Q: The chemistry at this site is mixed: greasy and aromatic surface, including tryptophans, lies among many acidic side chains, so a binder has to cover the one and answer the charge of the other. The target is [ribosomal protein bS18]-alanine N-acetyltransferase from Lachnospiraceae, with this sequence: MEIRKMEETDIDQVEKIENEIFSMPWTRKDFMDSITNSNQLYVVAVKENEVLGYCGLWNVAGEGQITNVAVKKTVRNQKIGFQMLSYLIKWGMQEKITAFTLEVRESNKPAIHLYKKLGFRAEGLRKNFYEKPKEDAVIMWKYSEDTDINYH
The starting binder, a helical minibinder of 91 residues, reads: MKEVIKESLEEIKELLEKGENFKEVIRLMTWVFRDMMRMKEVRDEENQSRLYDLKERFMELAVIFGNTGSISEEEIEEFIEIADDLIEILN

Co-folded model of the target and the binder:
Amino acid sequence: MEIRKMEETDIDQVEKIENEIFSMPWTRKDFMDSITNSNQLYVVAVKENEVLGYCGLWNVAGEGQITNVAVKKTVRNQKIGFQMLSYLIKWGMQEKITAFTLEVRESNKPAIHLYKKLGFRAEGLRKNFYEKPKEDAVIMWKYSEDTDINYH
Amino acid sequence: MKEVIKESLEEIKELLEKGENFKEVIRLMTWVFRDMMRMKEVRDEENQSRLYDLKERFMELAVIFGNTGSISEEEIEEFIEIADDLIEILN
């Protein structure tokens, strides 16, 4: 299994996964815009030319806002998600990102557990952020200082 | 969803008019774009093109702020224009 930067040739498979997982999926144009934008980082997990999952972020003023985290239903395990997000975070730090943030359903305990293993901490709540069903989002943050070095 | 986003856009405009908390402006605006890109009810072909154009302008302003730590008066005006155009799309 290889973790690498998302490319245009991945997008057909990425879109299929997106449509299977999300009730309000991104379009092909959204993914094309993302991979052609220098401030957006997108990653795929690939095995034998099959995309197994993807994730990405928007680098906004040195803060990485994670936008998508998806693994195919047939191969779901936290190891693929962990490996993709580890790659994304490492790449983001190379791009001078100093903090990372994401939203997750309060009820999604497996995802919250995964994010905590990656060094994210729950720091806030957005009430009724999710629909179908209505649910609060936990806002989680990871700071590059917490894992490593003094930037001074 | 529309009303929460409109409230965020009004908060953004208030912060910009006061000349305060530009980092919070950028965070709020980023959330607005992420939310609107998933809203089918505002994403007809015309609005989708407008959203992409506005997002590109926003991201360029965010890069300037990230590099300099400040926002000029012309850049504040452009942020407000972006916020107003987003409100228009929501109407």
How do the two meet? Structures and binding effects alike are computed here, not measured; plausible as they are, they remain predictions.

A: The binder's second and third helices do the work. In the model, helix 2 runs over the target's Trp58, Val60 and Gln65, with binder Arg27 paired to target Glu63, Arg34 to Glu103 and Arg38 to Glu18. Helix 3 places Tyr52 and Lys55 by the target's Lys29, Asp30 and Asp33, and Phe58 and Met59 against Val60.

Q: Take Lys23→Arg, near the start of helix 2. The lysine packs on target Glu63. What does the mutation do?

A: It is superior by the score, so Arg23 enters the working design. The arginine still packs on Glu63, now also forms a salt bridge with it, and hydrogen-bonds to the backbone of target Ala61. Arginine's larger charged group can probably serve both partners at once.

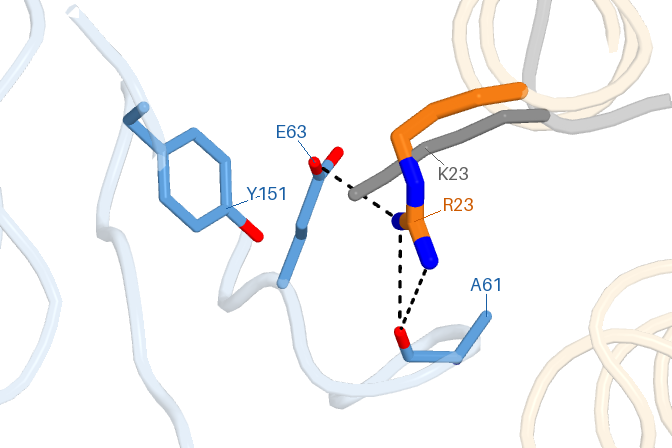
Lys23→Arg, with the old side chain in gray, the new one in orange and target residues Ala61, Glu63 and Tyr151 in blue. Each close-up shows one of several predicted models, with close polar atoms joined by dashes; a bond that most other predictions lack is treated as absent in the text.

Q: Arg43→Leu falls in the loop between helices 2 and 3, where the arginine forms a salt bridge with target Asp30. What follows when that charge goes?

A: Predicted affinity hardly moves, and the working design keeps Arg43. Leu43 has no steady contact with the target, but binder Lys40 picks up a salt bridge with Asp30 while losing its packing on target Met24. The nearby lysine may make up for the missing charge.

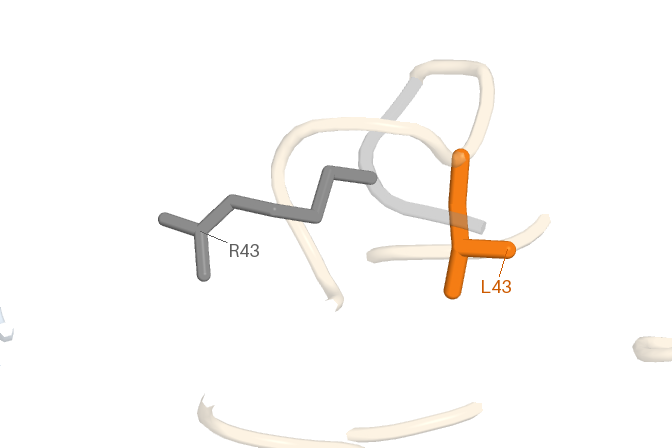
Arg43→Leu, with the old binder laid onto the new pose and no target residue close enough to be drawn.

Q: On helix 3, Met59→Phe replaces a flexible side chain that packs on target Val60. How does that mutant fare?

A: It is predicted to strengthen binding, and Phe59 is carried forward. The ring packs on target Asn39 and Trp58 instead of Val60, and binder Tyr52 gains a hydrogen bond to the backbone of Asp30. A flat aromatic side chain probably suits the neighbourhood of a tryptophan.

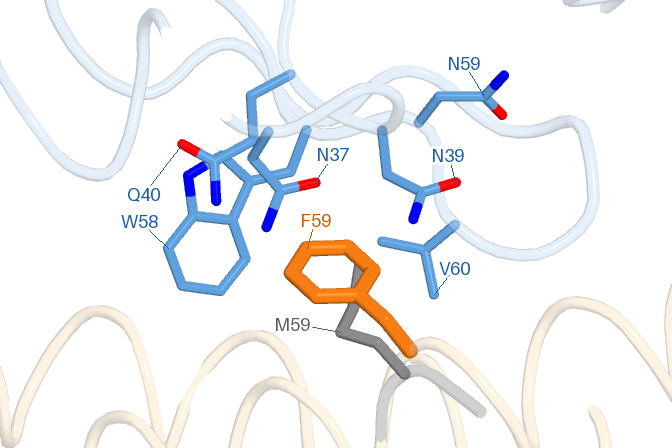
Met59→Phe beside target residues Asn37, Asn39, Gln40, Trp58, Asn59 and Val60.

Q: A double mutant, Arg34→Glu with Asp35→Glu, changes the middle of helix 2. Arg34 packs on target Trp58 and Thr67, hydrogen-bonds to Gln65 and the backbone of Ile66, and pairs with Glu103; Asp35 pairs with target Arg126. What is the result?

A: Predicted affinity is lower, so both original residues stay. Glu34 still packs on Trp58 and Thr67 but loses its polar contacts, and Glu35 holds nothing steadily. A negative charge near Glu103 is a likely cost, though the pair of mutations can't be separated.

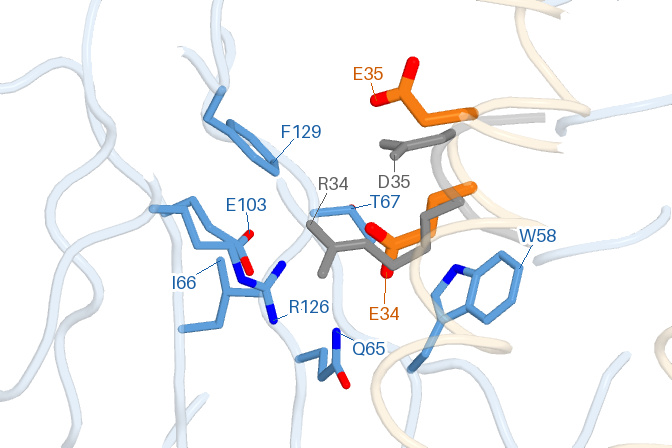
Arg34→Glu and Asp35→Glu near target residues Trp58, Gln65, Ile66, Thr67, Glu103, Arg126 and Phe129.

Q: Now Arg23→Tyr together with Phe59→Arg. The first removes the partner of target Glu63 and Ala61; the second puts a charge where a ring packs on Asn39 and Trp58. Does the interface tolerate this?

A: No: the mutant is inferior by a wide margin, and the working design stands. The model gives no reliable placement for either new side chain, so their contacts can't be described. Losing a positive charge near Glu63 and an aromatic ring near Trp58 may both matter, but their shares are unknown.

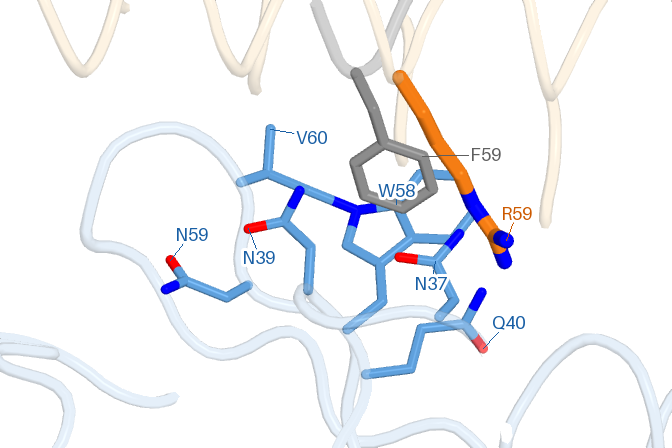
Phe59→Arg, with target residues Asn37, Asn39, Gln40, Trp58, Asn59 and Val60.

Q: Arg43→Lys comes with Val63→Asp. In the working design, loop residue Arg43 pairs with target Asp30 and hydrogen-bonds to the backbone of Pro25, while Val63, far along helix 3, only grazes target Asn39. What changes?

A: Predicted affinity increases, and both mutations are kept. Lys43 retains the Pro25 hydrogen bond but not the Asp30 salt bridge, and Asp63 hydrogen-bonds to Asn39. Phe59 also gains packing on target Asn37 and Val60, while Asp35 loses its pairing with Arg126. A polar side chain plausibly suits Asn39 better than valine does, but neither mutation was tested alone.

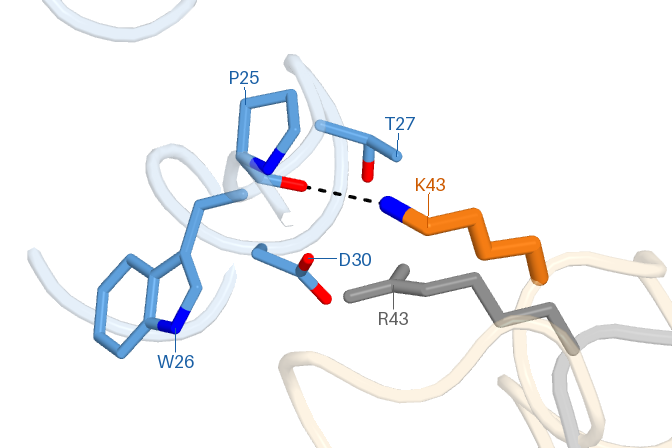
Arg43→Lys near target residues Pro25, Trp26, Thr27 and Asp30.

Q: Consider Arg34→Met with Phe59→Leu, one on each main helix. Arg34 packs on target Trp58 and Thr67, hydrogen-bonds to Gln65 and pairs with Glu103; Phe59 now packs on Asn37, Asn39, Gln40, Trp58 and Val60. Can two greasy, non-aromatic side chains stand in?

A: The mutant is expected to hurt binding, and the working design is unchanged. Met34 packs on Trp58, Gln65 and Thr67 without answering Glu103's charge, and Leu59 reaches only Val60. Lost charge pairing and lost ring contact are both reasonable suspects.

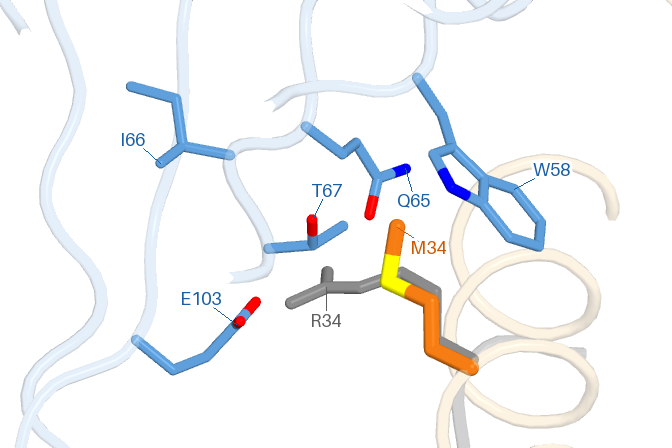
Arg34→Met near target residues Trp58, Gln65, Ile66, Thr67 and Glu103.

Q: Trp31→Phe, on helix 2, is a single mutation. The tryptophan hydrogen-bonds to target Gln65 and Glu103 and packs on Arg126. Does the smaller ring matter?

A: By the score the two are level, and Trp31 stays. Phe31 packs on Glu103 and Arg126 but makes neither hydrogen bond. An aromatic side chain may be enough here.

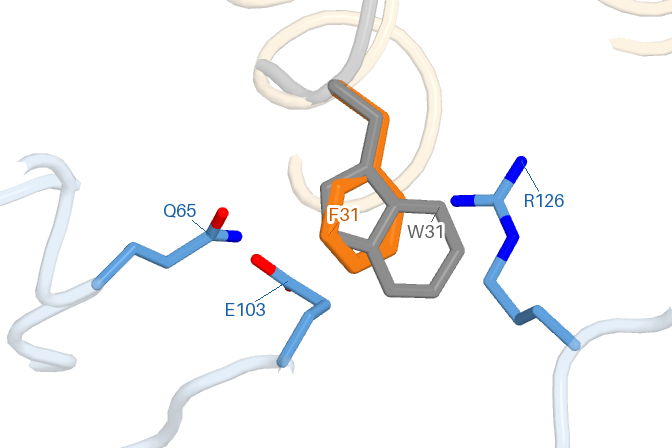
Trp31→Phe near target residues Gln65, Glu103 and Arg126.

Q: What of Arg34→Lys with Lys40→Pro? Arg34 has the contacts already described, and Lys40, in the loop after helix 2, has no steady one.

A: This mutant is superior by the score and becomes the working design. Lys34 keeps the Glu103 salt bridge and the packing on Trp58 and Thr67, and hydrogen-bonds to the backbone of Ile66 rather than to Gln65. Pro40 packs on target Met24, and Asp35 regains Arg126. Lysine preserves the positive charge, but the gain can't be assigned to either mutation.

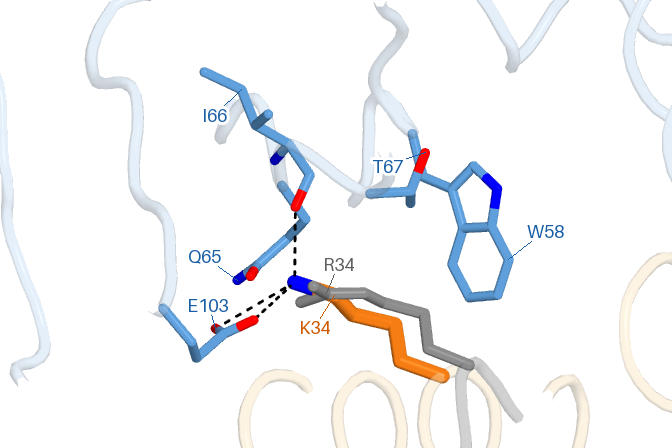
Arg34→Lys near target residues Trp58, Gln65, Ile66, Thr67 and Glu103.

Q: Val4→Met lies on helix 1, where the valine has no steady contact with the target. Does a longer side chain find one?

A: It does, packing on target Asn128, yet predicted affinity is essentially unchanged and Val4 remains. A lone contact at the edge probably adds little.

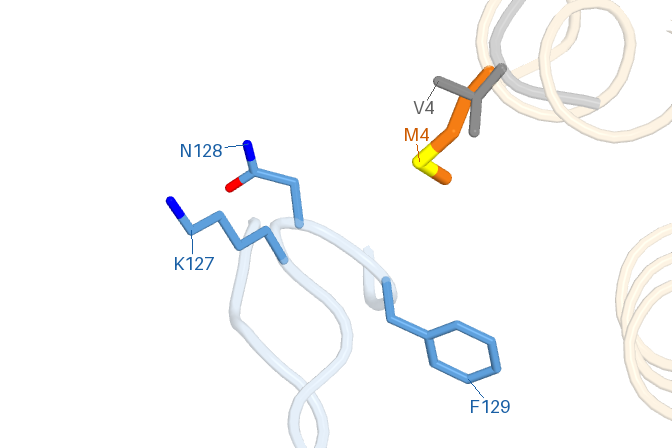
Val4→Met near target residues Lys127, Asn128 and Phe129.

Q: Next, Val32→Ala on helix 2 with Lys55→Leu on helix 3. Val32 touches nothing steadily; Lys55 pairs with target Asp33 and packs on Trp58. Is the charge needed?

A: Apparently not much: the mutant scores about level, and the working design holds. Ala32 makes no steady contact, and Leu55 loses Asp33 but still packs on Trp58. That retained packing may offset the lost salt bridge.

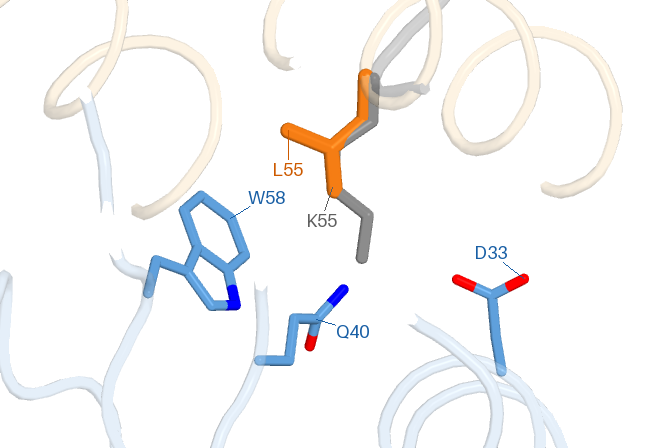
Lys55→Leu near target residues Asp33, Gln40 and Trp58.

Q: Phe59→Ala, alone, strips the ring that packs on target Asn37, Asn39, Gln40, Trp58 and Val60. How much rests on it?

A: Enough to count: the mutation is predicted to weaken binding, and Phe59 stays. Ala59 only brushes Asn39, while Lys34 loses its packing on Trp58 and Met37 its packing on target Trp26 and Asp30. Alanine is probably too small to fill the space.

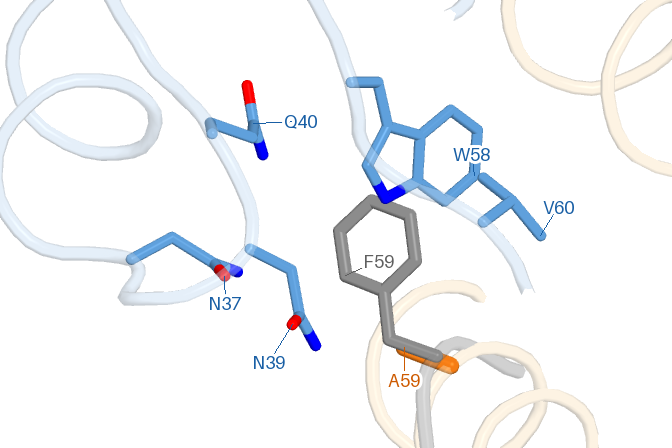
Phe59→Ala near target residues Asn37, Asn39, Gln40, Trp58 and Val60.

Q: Asp35→Asn is paired with Glu45→Asp. Asp35 forms a salt bridge with target Arg126; Glu45, early in helix 3, has only marginal contact with Lys29. Is a neutral look-alike good enough?

A: The mutant is inferior by the score, and the working design remains. Asn35 packs on target Phe129 instead of pairing with Arg126, whereas Asp45 sits much as Glu45 did. The lost charge is the likelier cause, though the pairing leaves some doubt.

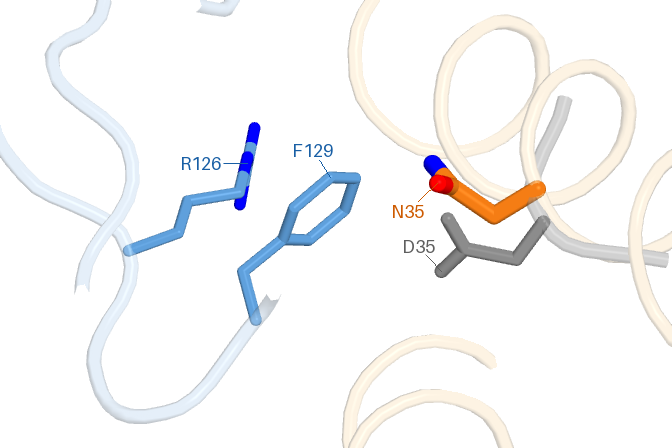
Asp35→Asn near target residues Arg126 and Phe129.

Q: On helix 3, Gln48→His joins Tyr52→Ser. Gln48 hydrogen-bonds to target Thr27; Tyr52 packs on Lys29, Asp30 and Asp33 and hydrogen-bonds to Asp30. What does removing so much contact do?

A: Surprisingly little: predicted affinity is about the same, and neither mutation is adopted. His48 hydrogen-bonds to Asp30, Ser52 scarcely reaches it, and binder Lys43 and Lys55 lose their salt bridges with Asp30 and Asp33. The contacts don't explain the tie.

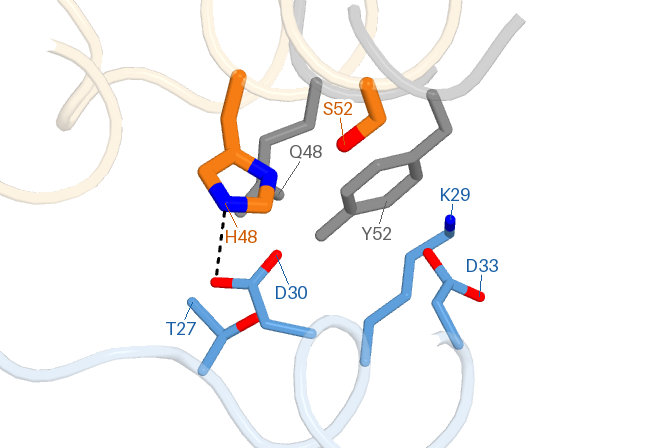
Tyr52→Ser and Gln48→His near target residues Thr27, Lys29, Asp30 and Asp33.

Q: Finally, Val4→Met and Trp31→Phe together. Val4 is idle; Trp31 hydrogen-bonds to target Glu103 and packs on Arg126. Do they add up to anything?

A: No clear change is predicted, so the working design keeps Val4 and Trp31. Met4 finds no steady contact this time, and Phe31 packs on Glu103 and Arg126, again consistent with a ring being sufficient at position 31.

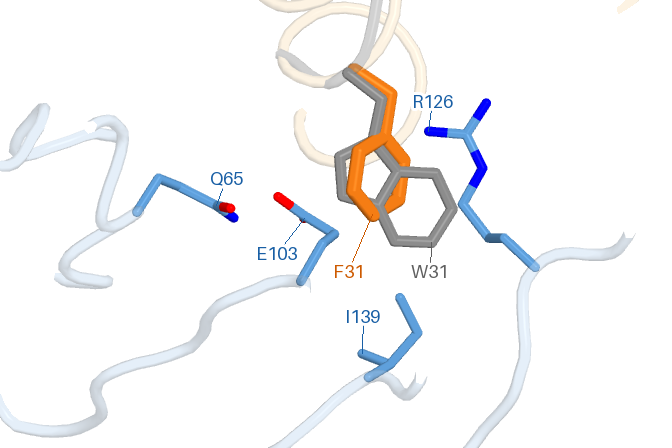
Trp31→Phe, from the double mutant with Val4→Met, near target residues Gln65, Glu103, Arg126 and Ile139.

Q: Which design is best overall, and how does it differ from the start?

A: It is the mutant that brought in Lys34 and Pro40, which also carries Arg23, Lys43, Phe59 and Asp63. Its predicted affinity is far higher than the starting design's, and its modelled interface is confident. Its sequence is: MKEVIKESLEEIKELLEKGENFREVIRLMTWVFKDMMRMPEVKDEENQSRLYDLKERFFELADIFGNTGSISEEEIEEFIEIADDLIEILN

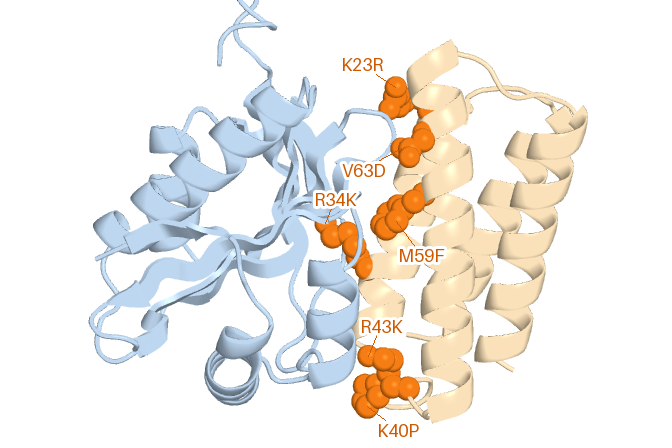
The whole final complex, with the target in pale blue, the binder in pale orange and the side chains that differ from the start as orange spheres.

Q: What, then, does this target want from a binder?

A: The predictions favor an aromatic side chain at 59, against target Trp58 and Val60: phenylalanine beats methionine and alanine in single mutations, and the mutants carrying leucine or arginine there also fall behind, though each had a second change. Position 34 favors a positive charge facing Glu103; glutamate and methionine both appear in weaker mutants, again with partners. Arginine suits 23, by Glu63, better than lysine does. Aspartate looks preferable at 35, opposite Arg126, but that evidence comes only from double mutants, and its salt bridge is not present in every model.

Other positions are more forgiving. An aromatic ring at 31 seems sufficient, 43 tolerates leucine, and changes at 4, 52 and 55 leave the prediction about level, even where contacts vanish. The things to avoid are shrinking or charging position 59 and placing negative charge near the target's acidic residues. Counting contacts alone is a poor guide.